Scientist: A histidine followed by proline and lysine marks a loop at this site on a Photorhabdus colicin E3-like ribonuclease domain-containing protein. The target reads: MAAQVISSNGMIKDNRLTKLNNRDVYKGKDGYLYALDTQHGRFEQVHPKTGKHQGEVDMGMRPIDNSIDKSGSHDLKVK

The starting antibody Fv, numbered sequentially along each chain, reads: VH: EVQLQQSGPELVRPGASMKISCKASGYTFTDYYMNWVKQSHGKNLEWIGLIFPAFDVASYNQKFKGKATLTVDKSSSTAYMELLSLTSEDSAVYYCARTDLFFTDEDSFQYWGQGTTLTVSS VL: QAVVTQESALTTSPGETVTLTCRSSTGAVDDDYIVNWVQEKPDHLFTGLIGGTSTRLPGVPARFSGSLIGDKAALTITGAQTEDEAIYFCALFYSRTWVFGGGTKLTVL

Backbone model:
Amino acid sequence: MAAQVISSNGMIKDNRLTKLNNRDVYKGKDGYLYALDTQHGRFEQVHPKTGKHQGEVDMGMRPIDNSIDKSGSHDLKVK
Amino acid sequence: EVQLQQSGPELVRPGASMKISCKASGYTFTDYYMNWVKQSHGKNLEWIGLIFPAFDVASYNQKFKGKATLTVDKSSSTAYMELLSLTSEDSAVYYCARTDLFFTDEDSFQYWGQGTTLTVSS
Amino acid sequence: QAVVTQESALTTSPGETVTLTCRSSTGAVDDDYIVNWVQEKPDHLFTGLIGGTSTRLPGVPARFSGSLIGDKAALTITGAQTEDEAIYFCALFYSRTWVFGGGTKLTVL
């Protein structure tokens, strides 16, 4: 399911960011970073320059409304 | 050179819908976001939303959900915005504007269309 | 939705340095934001000046610079010229959303 979404949307695993964050981090063609939410089968969408969580996307890459976690717990290190 | 050419001015009746086009040239259409911006007469700019053509996926300002629909035609390098259920408050000048991909180190409003004036009158 | 606030109007003279500011209701404008500056000249002529908070776009005169000062984003014009008379908007990217400021009308006399 998630592996098919990664493949069909041309997401590329970023090895540096994966190591930096101790979880799989992907670069999307749209410029965002993505990490899998294994509990809910969604992708956390993260801004590549700020590392700030922007919300979640579904398996069709559509933004999910009201999914932003401003607490910082879903942010990624990008430096 | 990068150009964004918008469709001409429109005069429409309340309750109608209408679609504005934005023809892009001078760059690879699928590599950049296309944004739409409303300028109300005598008022500030409002960001309506953006679309990433390669995915054909739009993201909207919450205020404009249900009002605006963003689409693209990749084969003609043209972005579209459809406005629904028009009222006099929708009378404004509307712009398309390109922003860079996040990976290019800039999220900027580099290039703007010339604007499309929409007048909604009875 | 966030409110982005700019000075409504500023007046300067040719050769002077002027700084326009951009403040967000959501908090300090810091490294967690992406800031753009655009110029509007008469008859709805929009031109990008600054992207990525501080990067001058191609063709933009060196007198324009973008920065963060205190809790605000700033556009500084060092040695203002009469052709710089325009309306200047900042735009902040925050939580999937671009939010424009109200615009600053700069008069150069």

Colleague: Every structure and outcome here is a model prediction, with no experiment behind it.

Scientist: What does light-chain Phe93Met do in CDR-L3?

Colleague: It is predicted to be tolerated, with no gain, so the baseline stays. Phe93 rests against target His47, whereas the flexible methionine only grazes target Tyr32. That ring contact seems dispensable.

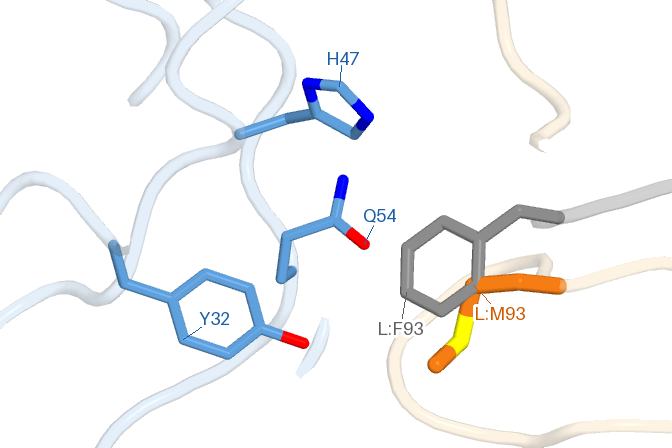
Light-chain Phe93Met near target Tyr32, His47 and Gln54, with the old side chain gray, the new orange and target residues blue. Each close-up shows one of several predicted models, with close polar atoms joined by dashes; only those that persist from model to model count as bonds in the text.

Scientist: And heavy-chain Glu106Phe, in CDR-H3?

Colleague: The modelled interface holds level. Glutamate only brushes target Lys49, and phenylalanine finds no lasting partner, so the charge probably contributes little.

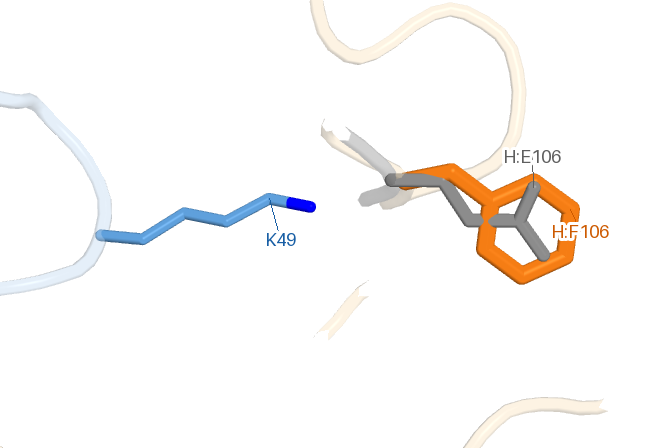
Heavy-chain Glu106Phe with target Lys49.

Scientist: What about heavy-chain Phe52Met and Asp105Glu with light-chain Tyr94Ile?

Colleague: This variant comes out far behind in the prediction and cannot be placed reliably. In the baseline, Phe52 in CDR-H2 covers target Lys29 and Asp30, Asp105 skims target Lys49, and Tyr94 has no stable contact. Losing either ring could matter, but the swaps are inseparable here.

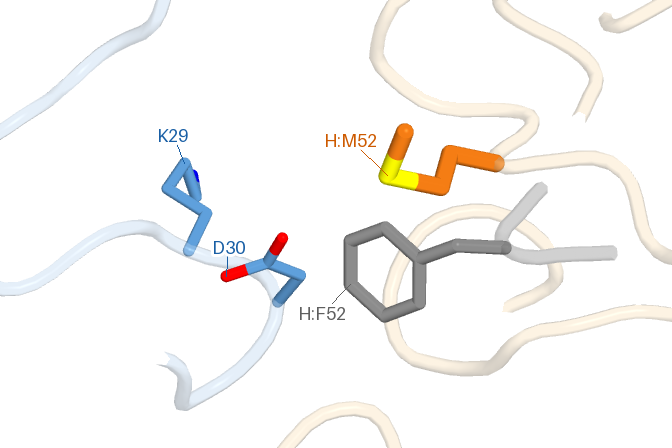
Heavy-chain Phe52Met with target Lys29 and Asp30.

Scientist: Heavy-chain Tyr33Phe and Phe55Tyr, plus light-chain Thr97Val?

Colleague: The modelled interaction is about as strong as before. Without its hydroxyl, position 33 in CDR-H1 loses a hydrogen bond to the target's Asp30 backbone. Position 55 in CDR-H2 keeps target Lys29 but leaves Asp30 and Met61, while position 97 stays uninvolved. Light-chain Asp31 gains a salt bridge and heavy-chain Lys65 loses one, so changes may cancel.

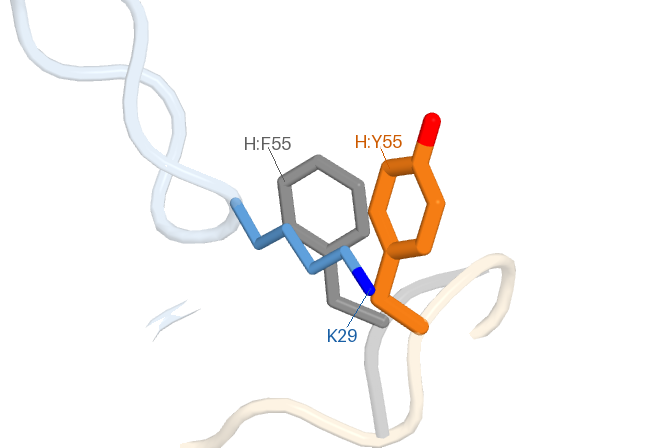
Heavy-chain Phe55Tyr with target Lys29, the old binder laid onto the new pose.

Scientist: How does heavy-chain Phe55His fare?

Colleague: It is expected neither to help nor to hurt. The polar ring keeps target Lys29 and Asp30, trading Met61 for a hydrogen bond to the Asn9 backbone, apparently an even exchange.

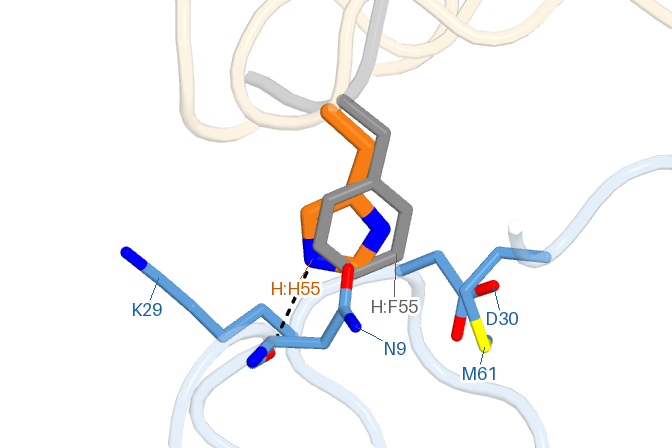
Heavy-chain Phe55His with target Asn9, Lys29, Asp30 and Met61.

Scientist: And heavy-chain Phe52Ile, Phe102Glu and Asp105Tyr together?

Colleague: The modelled interface deteriorates sharply, leaving no dependable pose. Phe102 in CDR-H3 lies against target Gly31, Tyr32, His47 and Pro48, where a carboxylate would plausibly be costly to bury. The Phe52 ring goes too, so the cause is uncertain.

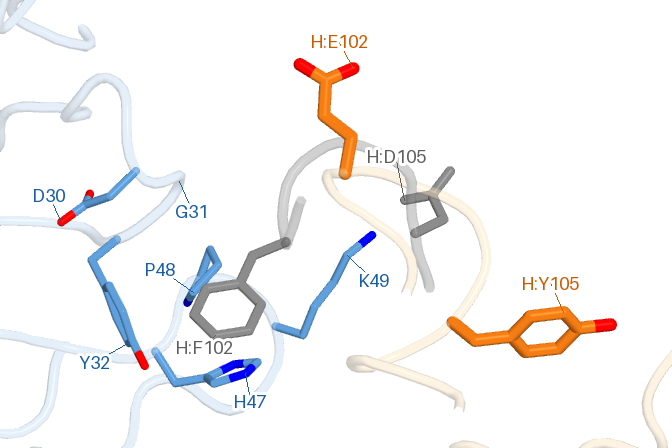
Heavy-chain Phe102Glu and Asp105Tyr near target Tyr32, His47, Pro48 and Lys49.

Scientist: What happens with heavy-chain Phe55Met?

Colleague: The prediction is essentially unchanged. Methionine gives up target Lys29 but still reaches Asp30 and Met61, suggesting that a flexible hydrophobic chain can replace this ring.

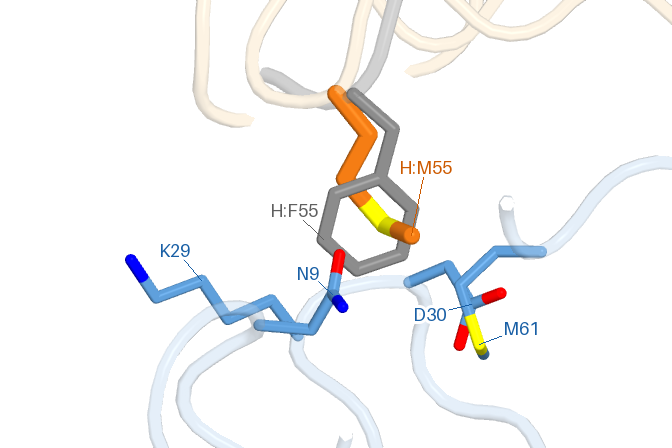
Heavy-chain Phe55Met with target Asn9, Lys29, Asp30 and Met61.

Scientist: Heavy-chain Phe52Val, Phe102Asn and Asp107Leu?

Colleague: They are predicted to be severely damaging, and the docking becomes uncertain. Asp107 in CDR-H3 only grazes target His47 and Lys49 in the baseline. Shrinking both well-seated phenylalanines seems the likelier cause, though no swap is isolated.

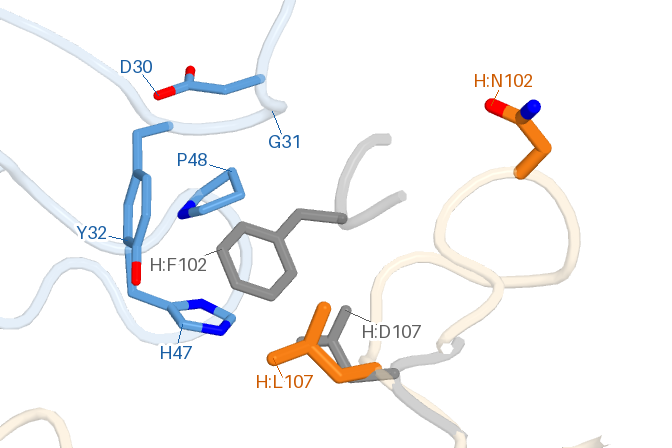
Heavy-chain Phe102Asn and Asp107Leu near target Asp30, Tyr32, His47 and Pro48, laid onto the earlier design's pose.

Scientist: What of light-chain Tyr94Ser alone, in CDR-L3?

Colleague: It is expected to hurt badly, with no trustworthy pose. Tyr94 has no steady hold on the target, so contacts don't explain this. Its ring may support the loop's shape.

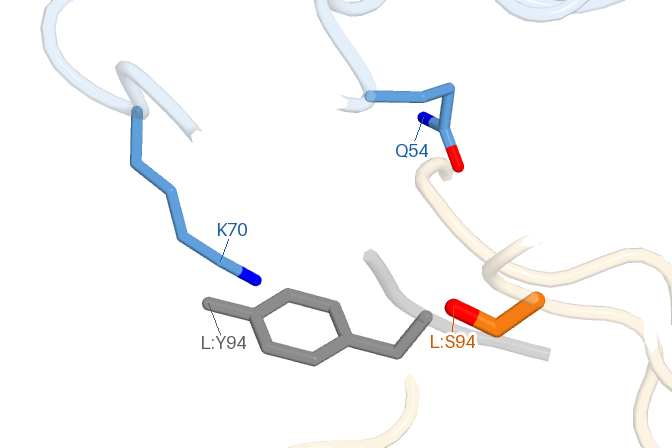
Light-chain Tyr94Ser with target Gln54 and Lys70.

Scientist: Heavy-chain Phe55Pro and Phe103Arg with light-chain Arg96Thr?

Colleague: The modelled interaction gets much weaker, and the placement is unresolved. Phe103 ordinarily meets target Lys27, Gly31 and Pro48. Arg96 in CDR-L3 hydrogen-bonds to target Gln45 and the backbones of Gln54, Glu56 and Ile64, a span too wide for threonine. Proline may also distort CDR-H2, so any of the swaps could contribute.

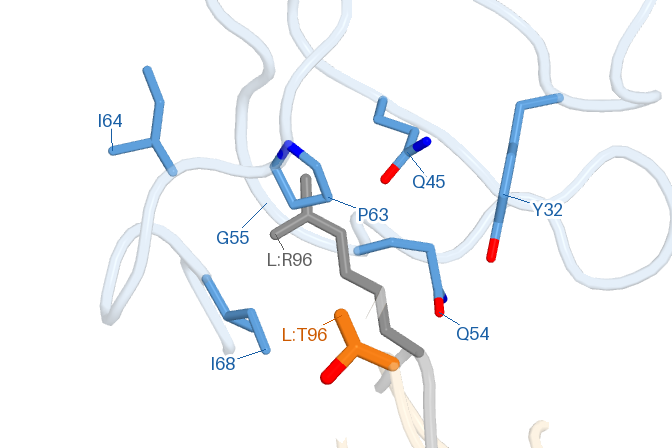
Light-chain Arg96Thr near target Gln45, Gln54, Pro63 and Ile64, laid onto the earlier design's pose.

Scientist: And light-chain Arg96Gly by itself?

Colleague: That falls far behind in the prediction, without a credible pose. Glycine removes both the hydrogen-bonding guanidinium and the chain lying along target Gln54, Gly55 and Pro63. This single swap suggests that the arginine is an anchor.

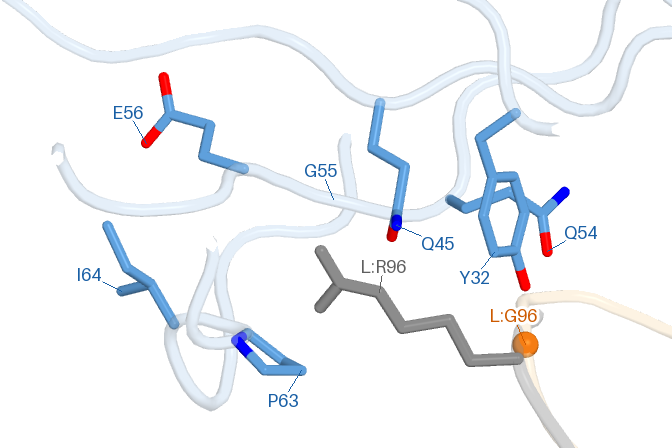
Light-chain Arg96Gly near target Gln45, Gln54, Glu56 and Ile64, laid onto the earlier design's pose.

Scientist: Heavy-chain Phe55Thr with light-chain Tyr94Phe and Ser95Thr?

Colleague: The set is predicted to be tolerated, without advantage. Thr55 lets go of the target, while Thr95 in CDR-L3 settles against target Gln54 and Ile68, which serine only brushes. Phe94 grazes Gln54, and its acceptance fits the idea that the ring matters more than the hydroxyl.

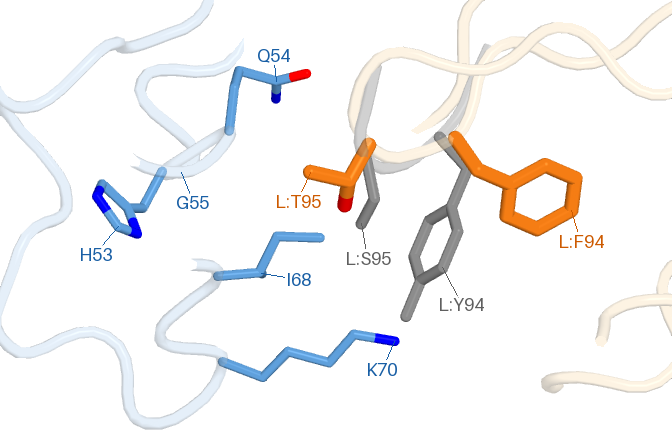
Light-chain Ser95Thr and Tyr94Phe near target Gln54, Ile68 and Lys70.

Scientist: Heavy-chain Phe102His and Phe103Tyr with light-chain Arg96Leu?

Colleague: The modelled interface deteriorates greatly, and no arrangement is convincing. The rings near target Pro48 become more polar, and leucine cannot make arginine's side-chain hydrogen bonds. Losing that anchor might suffice, so the ring swaps remain unjudged.

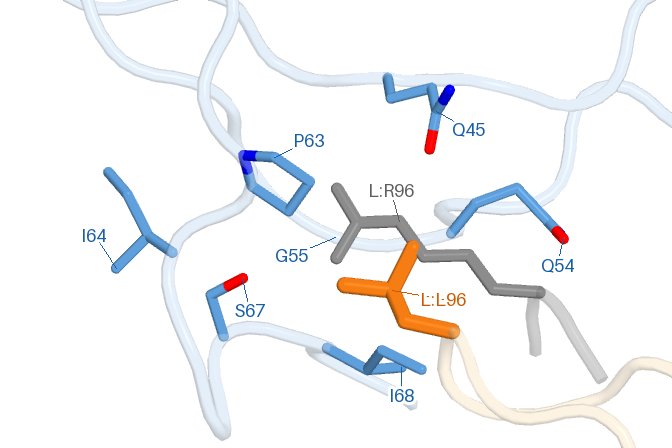
Light-chain Arg96Leu near target Gln45, Gln54, Pro63 and Ile64.

Scientist: How about light-chain Ile34His, in CDR-L1?

Colleague: It comes out plainly behind in the prediction, with its pose in doubt. Isoleucine nestles against target His47 and Lys49, where a flat, polar ring may fit less well.

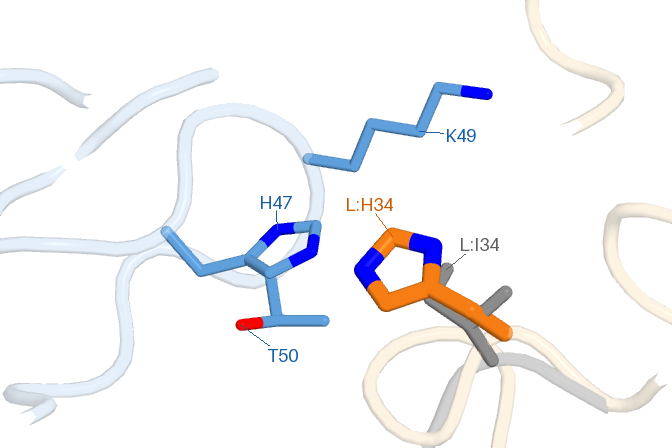
Light-chain Ile34His with target His47, Lys49 and Thr50, laid onto the earlier design's pose.

Scientist: Heavy-chain Asp105Glu on its own?

Colleague: No real change is predicted. The longer acid loses a faint touch on target Lys49. That points to heavy-chain Phe52Met or light-chain Tyr94Ile in the earlier variant containing this swap.

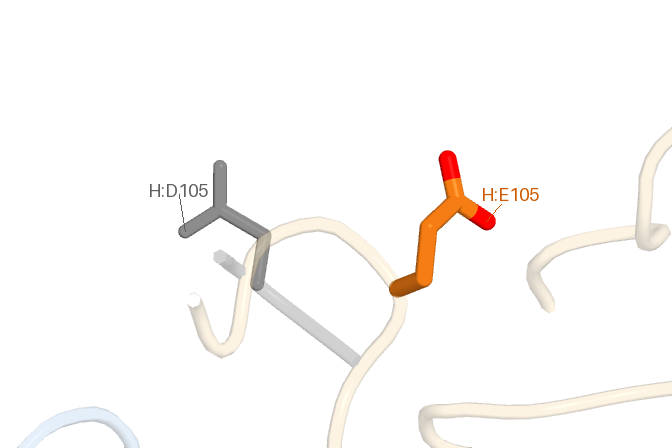
Heavy-chain Asp105Glu, the old binder laid onto the new pose, with no target residue close enough to draw.

Scientist: And light-chain Ser95Asn?

Colleague: The modelled interaction stays comparable. Asparagine leans on target Ile68 more fully than serine, and heavy-chain Asp107 gains a salt bridge to target Lys49, yet the starting design remains the baseline.

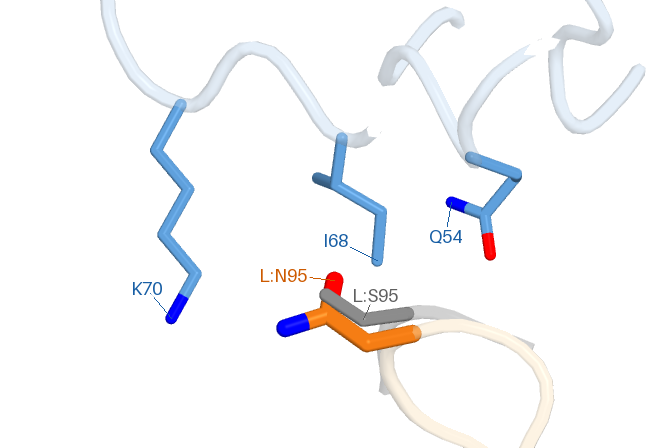
Light-chain Ser95Asn with target Gln54, Ile68 and Lys70.

Scientist: What does heavy-chain Phe55Tyr do alone?

Colleague: It comes out clearly ahead in the prediction and becomes the baseline. Contacts don't explain why: tyrosine keeps target Lys29 but loses Asp30 and Met61. Its earlier companions, heavy-chain Tyr33Phe and light-chain Thr97Val, may have masked the benefit.

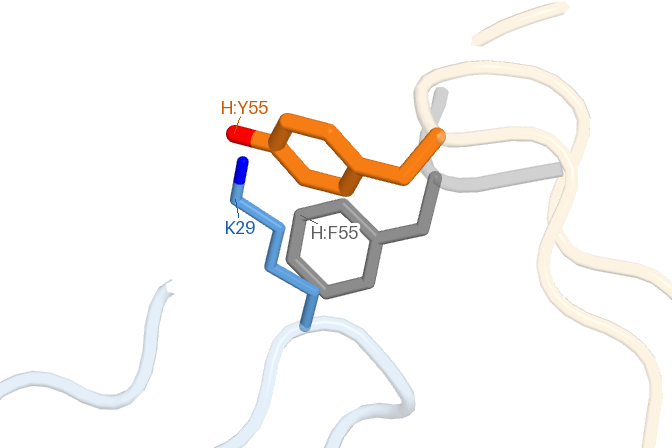
Heavy-chain Phe55Tyr with target Lys29, the old binder laid onto the new pose.

Scientist: On that baseline, heavy-chain Tyr33Leu with light-chain Asp31Glu and Ser95Leu?

Colleague: The modelled interface improves greatly, and all three are carried forward. Leu33 gives up tyrosine's hydrogen bond to target Asp30, while heavy-chain Phe102 leaves His47 and Pro48 to bond with Asp30, backbone to backbone. Glu31 in CDR-L1 turns a slight touch on target Thr50 into fuller contact, and its backbone bonds to His47. Leu95 exchanges this baseline's hydrogen bonds to target Gln54 for packing there and keeps Ile68, a natural partner for leucine. No single swap can take the credit.

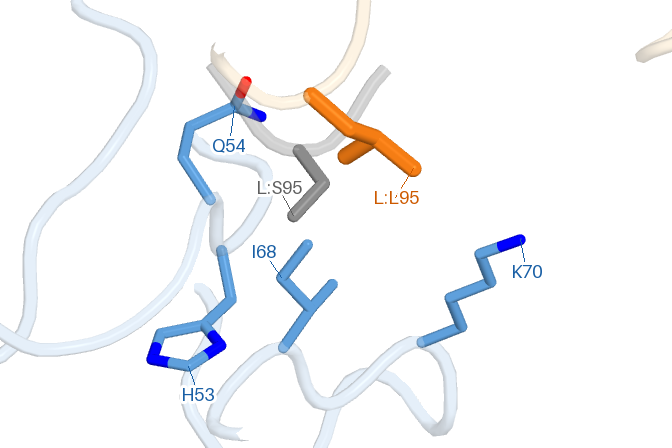
Light-chain Ser95Leu with target His53, Gln54, Ile68 and Lys70.

Scientist: Which design is best overall?

Colleague: That one, predicted to be far ahead of the start, with a confident interface. It carries heavy-chain Tyr33Leu and Phe55Tyr and light-chain Asp31Glu and Ser95Leu: VH: EVQLQQSGPELVRPGASMKISCKASGYTFTDYLMNWVKQSHGKNLEWIGLIFPAYDVASYNQKFKGKATLTVDKSSSTAYMELLSLTSEDSAVYYCARTDLFFTDEDSFQYWGQGTTLTVSS VL: QAVVTQESALTTSPGETVTLTCRSSTGAVDEDYIVNWVQEKPDHLFTGLIGGTSTRLPGVPARFSGSLIGDKAALTITGAQTEDEAIYFCALFYLRTWVFGGGTKLTVL

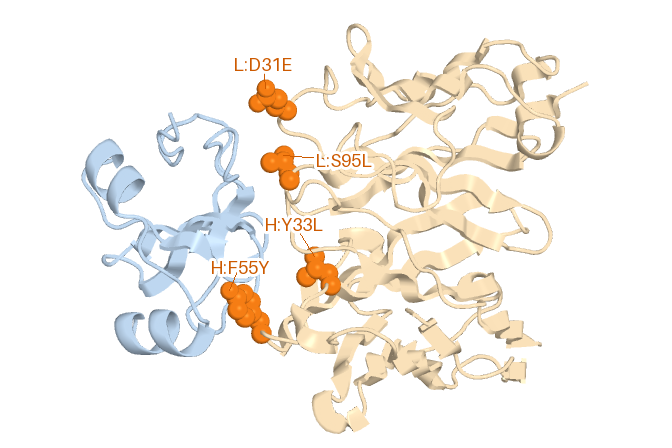
The final complex, target pale blue and binder pale orange, with side chains that differ from the start as orange spheres.

Scientist: So what does this target want?

Colleague: The predictions favor light-chain Arg96, bonding to target Gln45 and nearby backbone, with an aromatic ring at light-chain 94. They favor heavy-chain Phe52 over target Lys29 and Asp30, and Phe102 and Phe103 along Asp30, Tyr32, His47 and Pro48, although those rings change only in combinations. Heavy-chain 55 accepts several side chains but does best as tyrosine, which in the final model bonds to the target's Asn9 and Lys29 backbones.

Leucines at heavy-chain 33 and light-chain 95 and glutamate at light-chain 31 are favored as a set. Salt bridges complete the model: light-chain Asp32 with target Lys52, heavy-chain Asp105 with target Lys49, and heavy-chain Lys65 with target Asp65. The predictions argue against removing light-chain Arg96, shrinking light-chain Tyr94 to serine, placing histidine at light-chain 34, or replacing heavy-chain Phe52 and Phe102 together.